User: The target is the hydrogenase transcriptional regulatory protein hupR1 from Gimesia chilikensis.

Target sequence: MNWLILLVDDDPLILKSIRGALRPLEQTGTQIWSCHSAKEAIQILEESPIDLIISDENMGEMKGTELLSWVSGHSPETRRIILTGDHSLSPLIDSHSPAGVDAYLTKPFKNQDVLSIVVWLMTN

Starting nanobody: QLQLVESGGGLVQAGGSMRLSCAASRNIRNYLMGWHRQAPGKQRELVAKIYKPNTRYADSVKGRFTISRDNTKNTVYLQMNSLKVEDTAVYYCAAFSSRGFGLYWGQGTQVTVSS

The two are predicted to dock like this:
């Protein structure tokens, strides 16, 4: 597996945790990049083809769902995951996914949950 | 360990509906569950898959088929609406261990859509 995965979160501990959970994929050739803001993510996506973006929902300036809506228009082949703390039946979970979100990873999560959702989304 | 038994298949007229069930011998809360199908002379293909609140569908069935699960009954469902002759296949329930090992298949159930 040789994907390019972009992690977007302004919390460096979350980035470290997700990268750690995805280490089995790195060992098989997948590359994992990270950045701390939606602005950085947009700059990366304008320059590089990304296979998967995982964005935190709450990032101060711009919500993750807004970032992923932009990604869906710019690079529709890039798969898109939102990291969220809300397990309740919100419009994002109850209905058709908003344009720009392919899957949700809910908090709290274990390393296996992170790895499983990525493999689940990226393979058929 | 984990056993999967499909039911609900049979003969249906084009445009009709059918619901498939997959009963599991154990709790399926932590399994990646899916439905696959194999038409005569074709390779087995993914139809629908579900993980927690997330679902995905093959393009050929999107909007017509709905996967769901009932963890209290250890059962996964595939609701198939607006059936077409090309949906004719053996449908298989699949479970993948969240620990990254163990792929389990049911025996399959035949779905035949007549014109």

Reply: All structures and binding outcomes here are computed by a prediction model, not measured.

User: The first candidate is Y51→E in the nanobody's CDR2. The tyrosine hydrogen-bonds to target D113 and rests against S116, I117 and W120 on a target helix. How does it fare?

Reply: It ranks worse than the starting design, and the model cannot place it reliably. Glutamate probably costs the ring's packing while bringing a negative charge near target D113.

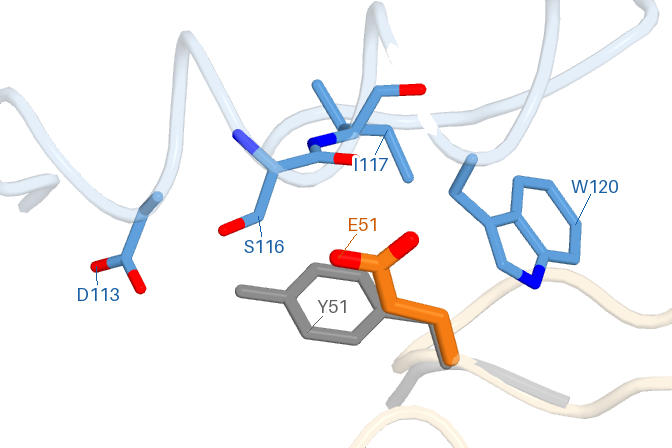
Y51→E, with the old side chain gray, the new one orange, and target D113, S116, I117 and W120 blue. Throughout, dashed lines are the polar contacts of just the one model drawn; the text goes by what most predictions agree on, which may be fewer bonds.

User: What about Y51→H, P53→E and R56→E together in CDR2? Y51 lies on that helix and P53 grazes target I93. R56 forms a salt bridge with target D102, touches W120 and L121, and sits near the target's positively charged R79.

Reply: This candidate is less likely to bind, by the model, and has no dependable binding position. A smaller ring or a lost salt bridge could be responsible, but the swaps cannot be judged separately.

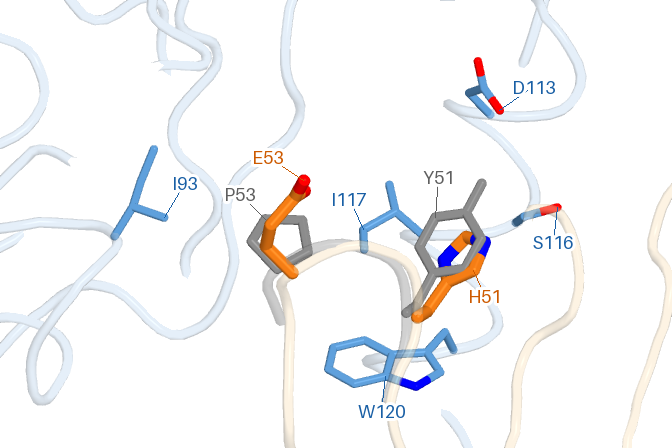
Y51→H and P53→E, with target I93, D113, S116, I117 and W120.

User: And K49→I in CDR2? The lysine lies against target W120 and hydrogen-bonds to the backbone of W120 and T123.

Reply: It is predicted to bind more weakly than the start. Its contacts are uncertain, but isoleucine's side chain cannot donate hydrogen bonds, which likely removes an anchor at the end of the target helix.

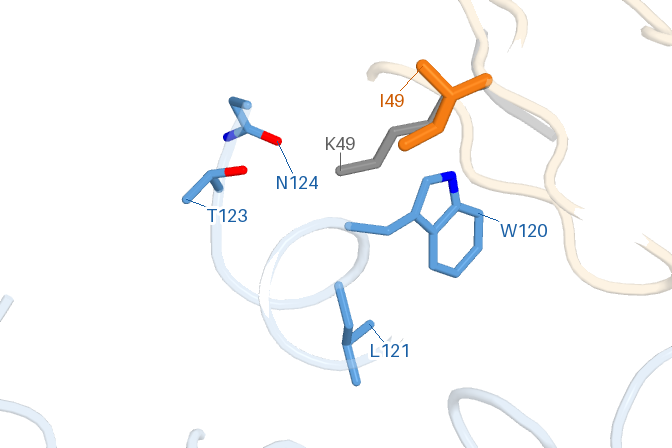
K49→I, with target W120, L121, T123 and N124.

User: What if that same lysine, with its backbone bonds, gets the smaller swap K49→A?

Reply: That ranks worse too, with no settled placement, so the starting design remains the current lead. Since small and bulky nonpolar residues both lose, the likely need is lysine's reach and charged tip.

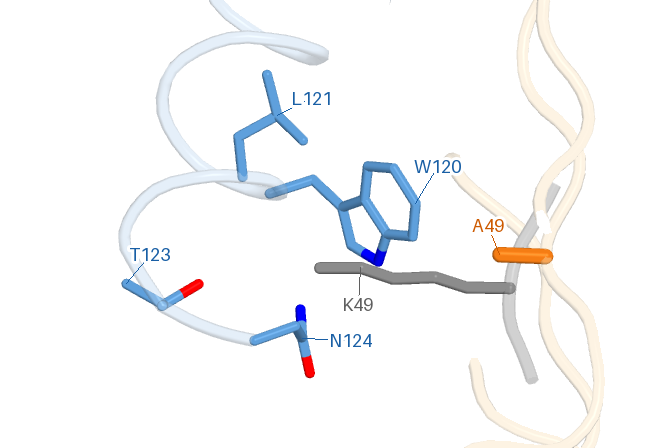
K49→A, with target W120, L121, T123 and N124.

User: In CDR3, L103 has no consistent contact with the target. What does L103→R do?

Reply: It ranks better and becomes the current lead. The arginine hydrogen-bonds to the backbone of N124, the last residue of the target chain. Binder N54 also gains packing against target Y104, and binder S98 against target S116. A long hydrogen-bond donor seems to use a site that leucine cannot.

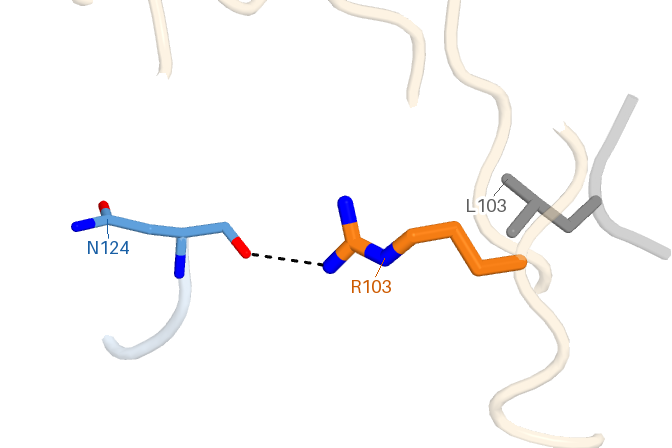
L103→R, with target N124.

User: Building on that, how about I50→M in CDR2, where the isoleucine only brushes target W120?

Reply: Predicted binding is weaker, and the model finds no clear arrangement. So slight a contact does not explain the loss, though the isoleucine may help shape the loop.

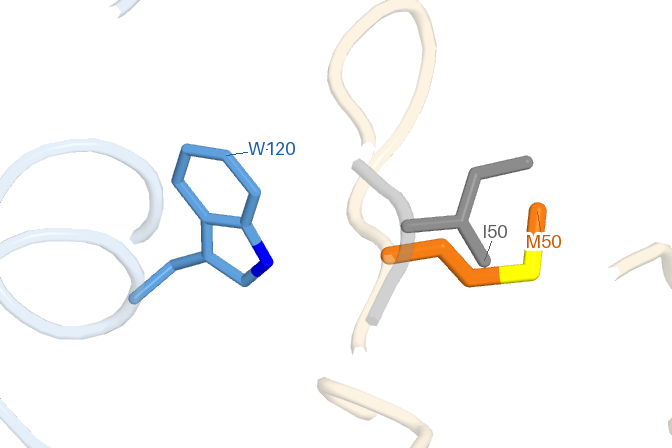
I50→M, with target W120.

User: With binder R103 in place, what does K49→I do? The lysine still touches target W120 and bonds to the backbone of W120 and T123.

Reply: It ranks far worse than the current lead and cannot be placed with confidence. The arginine's new bond apparently does not substitute for those of the lysine.

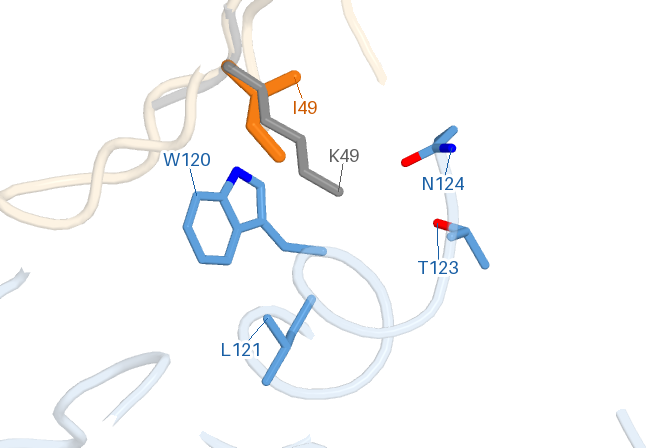
K49→I, overlaid on the earlier design beside target W120, L121, T123 and N124.

User: What about G100→T, at a CDR3 glycine with no lasting target contact?

Reply: This candidate is more likely to bind, by the model, and is now the current lead. Threonine makes no regular contact either, so the interface does not explain the gain. It may restrain a loop that glycine leaves flexible.

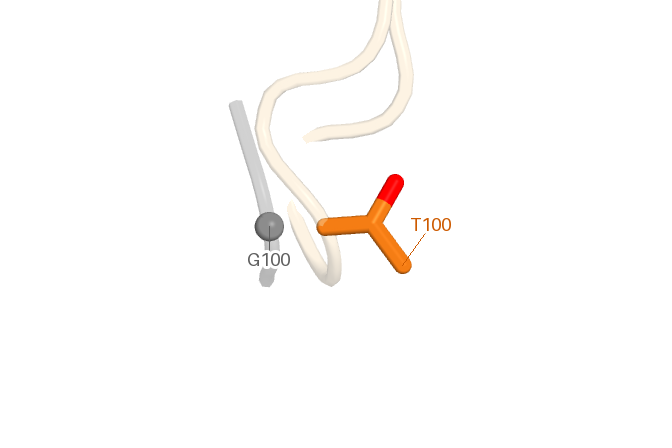
G100→T, with no target residue near enough to show.

User: How does Y51→N fare? The tyrosine still bonds to target D113 and covers S116, I117 and W120.

Reply: It is predicted to bind far more weakly, with no trustworthy contacts to examine. Asparagine can hydrogen-bond and is uncharged, which suggests that the missing ring and shorter reach are the problem.

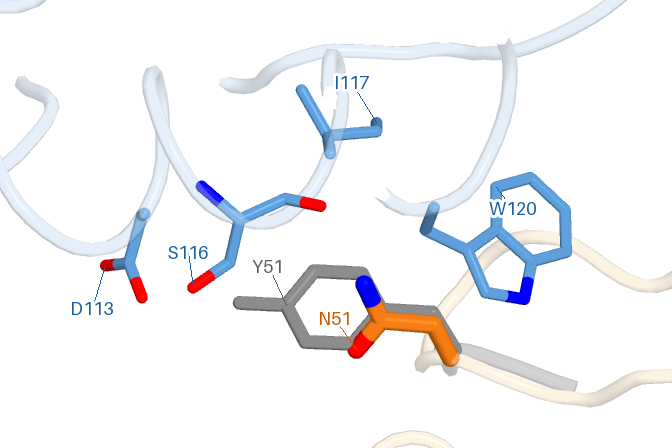
Y51→N, with target D113, S116, I117 and W120.

User: And S98→R in CDR3? In the current lead, this serine hydrogen-bonds to target Q112 and S116 and sits against S116.

Reply: The candidate ranks far worse, and its position on the target is unresolved. A long, charged side chain may be hard to accommodate so close to the helix.

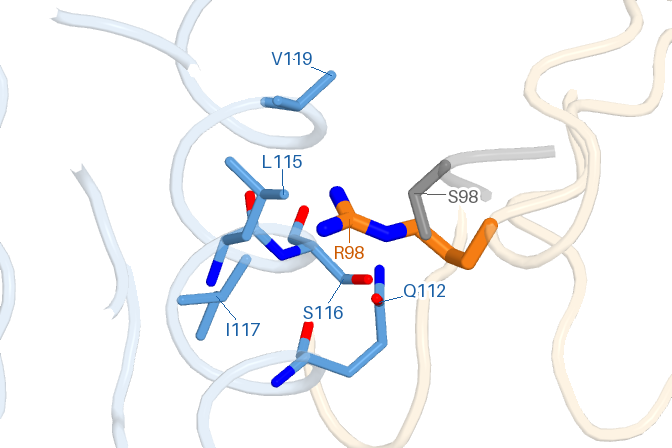
S98→R, with target Q112, L115, S116, I117 and V119.

User: What happens with Y51→K, at the tyrosine that bonds to the target's acidic D113 and lies over W120?

Reply: By the model it is far less likely to bind, and no reliable complex emerges. Lysine could in principle pair with the aspartate, but a flexible chain is probably a poor replacement for a broad, flat ring.

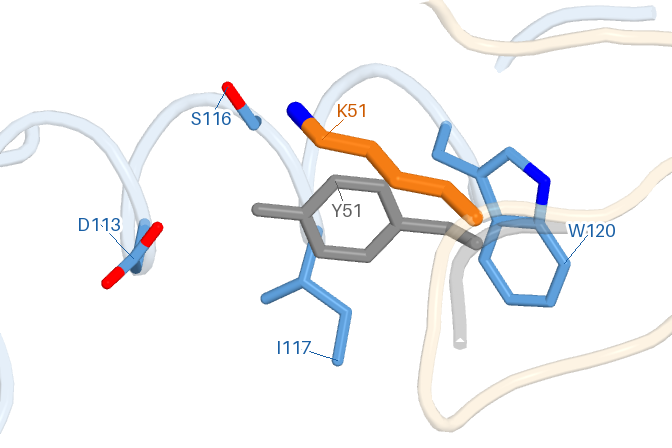
Y51→K, with target D113, S116, I117 and W120.

User: How about R56→Y? The arginine still pairs with target D102, lies near R79, and touches W120 and L121.

Reply: It ranks about the same, so the current lead keeps its arginine. Tyrosine retains only the packing against target W120. Losing the salt bridge may be offset by relieving repulsion from target R79, or neither may matter much.

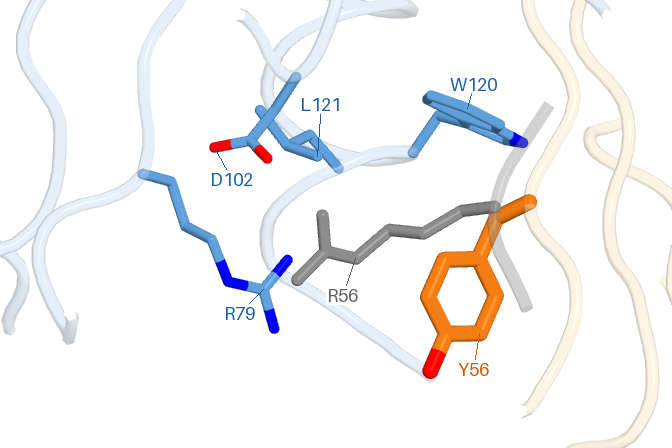
R56→Y, with target R79, D102, W120 and L121.

User: Another candidate combines I50→V, Y51→T and P53→Q. Binder I50 skims target W120, Y51 holds target D113 and the helix, and P53 now has no stable contact. What is the result?

Reply: Predicted binding is far weaker, with no well-defined placement. Losing the tyrosine is the likeliest cause, given the single swaps there, although the other two changes could also disturb CDR2.

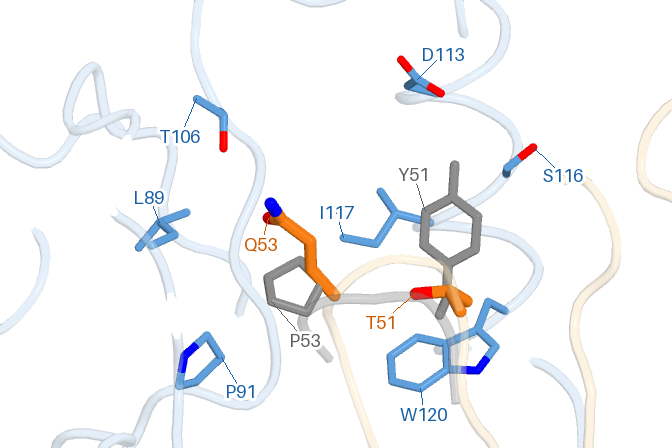
Y51→T and P53→Q, with target residues including D113, S116, I117 and W120.

User: What about N54→L in CDR2 with S98→I in CDR3? The asparagine touches target A103 and W120 and bonds to the backbone of target Y104. The serine bonds to target Q112 and S116.

Reply: The pair is predicted to bind more tightly, and both swaps enter the current lead. Binder L54 meets target L92 and W120, while binder I98 meets target V119.

Other contacts shift too. Binder F96 gains target M1 and T123. Binder Y51 bonds to target S116 instead of D113 and leaves I117, and binder R56 loses its salt bridge. Nonpolar packing plausibly outweighs the lost polar bonds, though neither swap can take the credit alone. Position 98 evidently tolerates some bulk, so arginine's trouble there may be its length or charge.

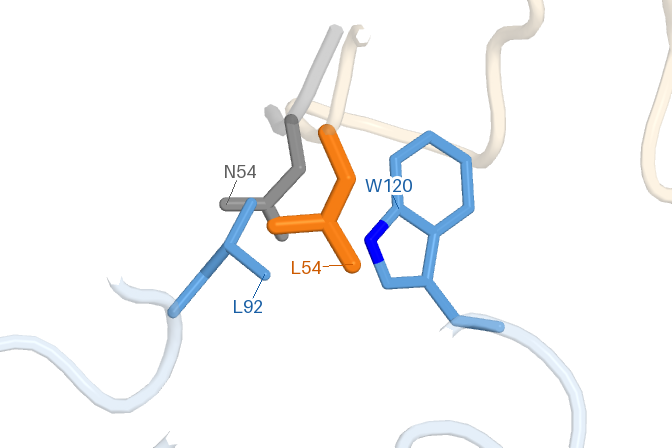
N54→L, with target L92 and W120.

User: And T55→I in CDR2, where the threonine has only a glancing contact with target W120?

Reply: The ranking is essentially unchanged, and the swap is not kept. Isoleucine's contact with the tryptophan is just as faint, so its added nonpolar surface probably goes unused.

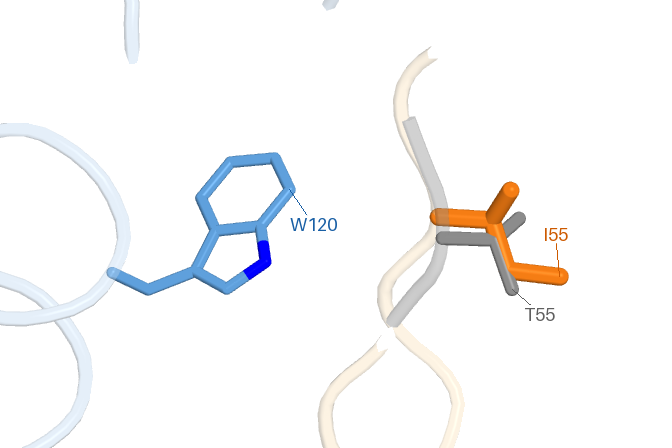
T55→I, with target W120.

User: What about L32→I in CDR1 with F96→L and R99→Y in CDR3? L32 touches target W120, F96 touches target M1, V119 and T123, and R99 has no steady partner.

Reply: This candidate ranks better and becomes the current lead. Binder I32 reaches target V119 as well as W120, while binder L96 keeps only target T123. Binder Y99 hydrogen-bonds to target Q112 and lies against Q112 and L115.

Binder N30 and Y51 also gain bonds to target Q112, with Y51 giving up its bond to S116, and binder F101 gains target V119. Fuller coverage of the helix and the bonds around Q112 probably help, but no swap is tested alone.

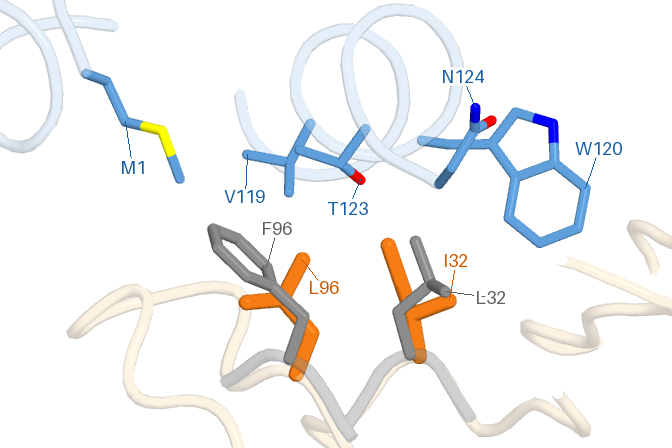
L32→I and F96→L, with target M1, V119, W120, T123 and N124.

User: Which design is best overall?

Reply: The current lead, carrying L32→I, N54→L, F96→L, S98→I, R99→Y, G100→T and L103→R. It ranks far better than the start, and the model is confident of its interface.

Final sequence: QLQLVESGGGLVQAGGSMRLSCAASRNIRNYIMGWHRQAPGKQRELVAKIYKPLTRYADSVKGRFTISRDNTKNTVYLQMNSLKVEDTAVYYCAALSIYTFGRYWGQGTQVTVSS

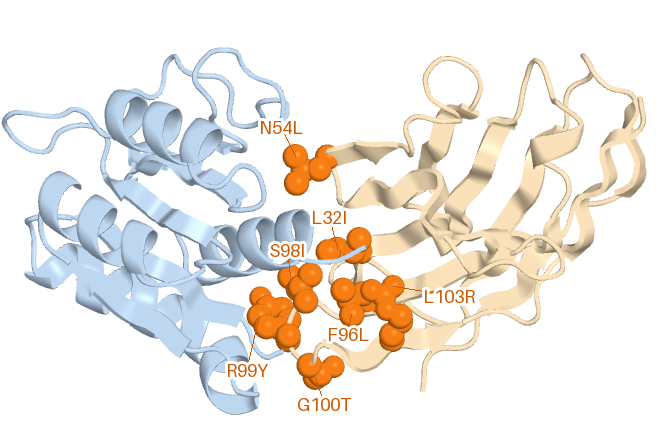
The whole final complex, with the target pale blue, the binder pale orange, and side chains that differ from the start as orange spheres.

User: What does this target want from a binder?

Reply: The predictions favor nonpolar cover along the target helix from L115 to W120. Target W120 is the center, surrounded by binder I32, K49, Y51, L54 and R56. In the final CDR3, I98 rests on target S116, L96 on target T123, and the ring of F101 on a patch of target M1, P24, L25, T28 and V119.

They also favor hydrogen bonds at both ends of that helix. At one end, binder N30, Y51 and Y99 converge on target Q112. At the other, long, positively charged side chains reach the target backbone, binder K49 at W120 and T123 and binder R103 at N124.

The clearest predicted preferences in the binder are to keep lysine at 49 and tyrosine at 51, since every candidate replacing either ranks worse. Threonine is preferred to glycine at 100, while isoleucine at 55 or tyrosine at 56 makes little difference. The predictions favor avoiding methionine at 50 and, especially, arginine at 98.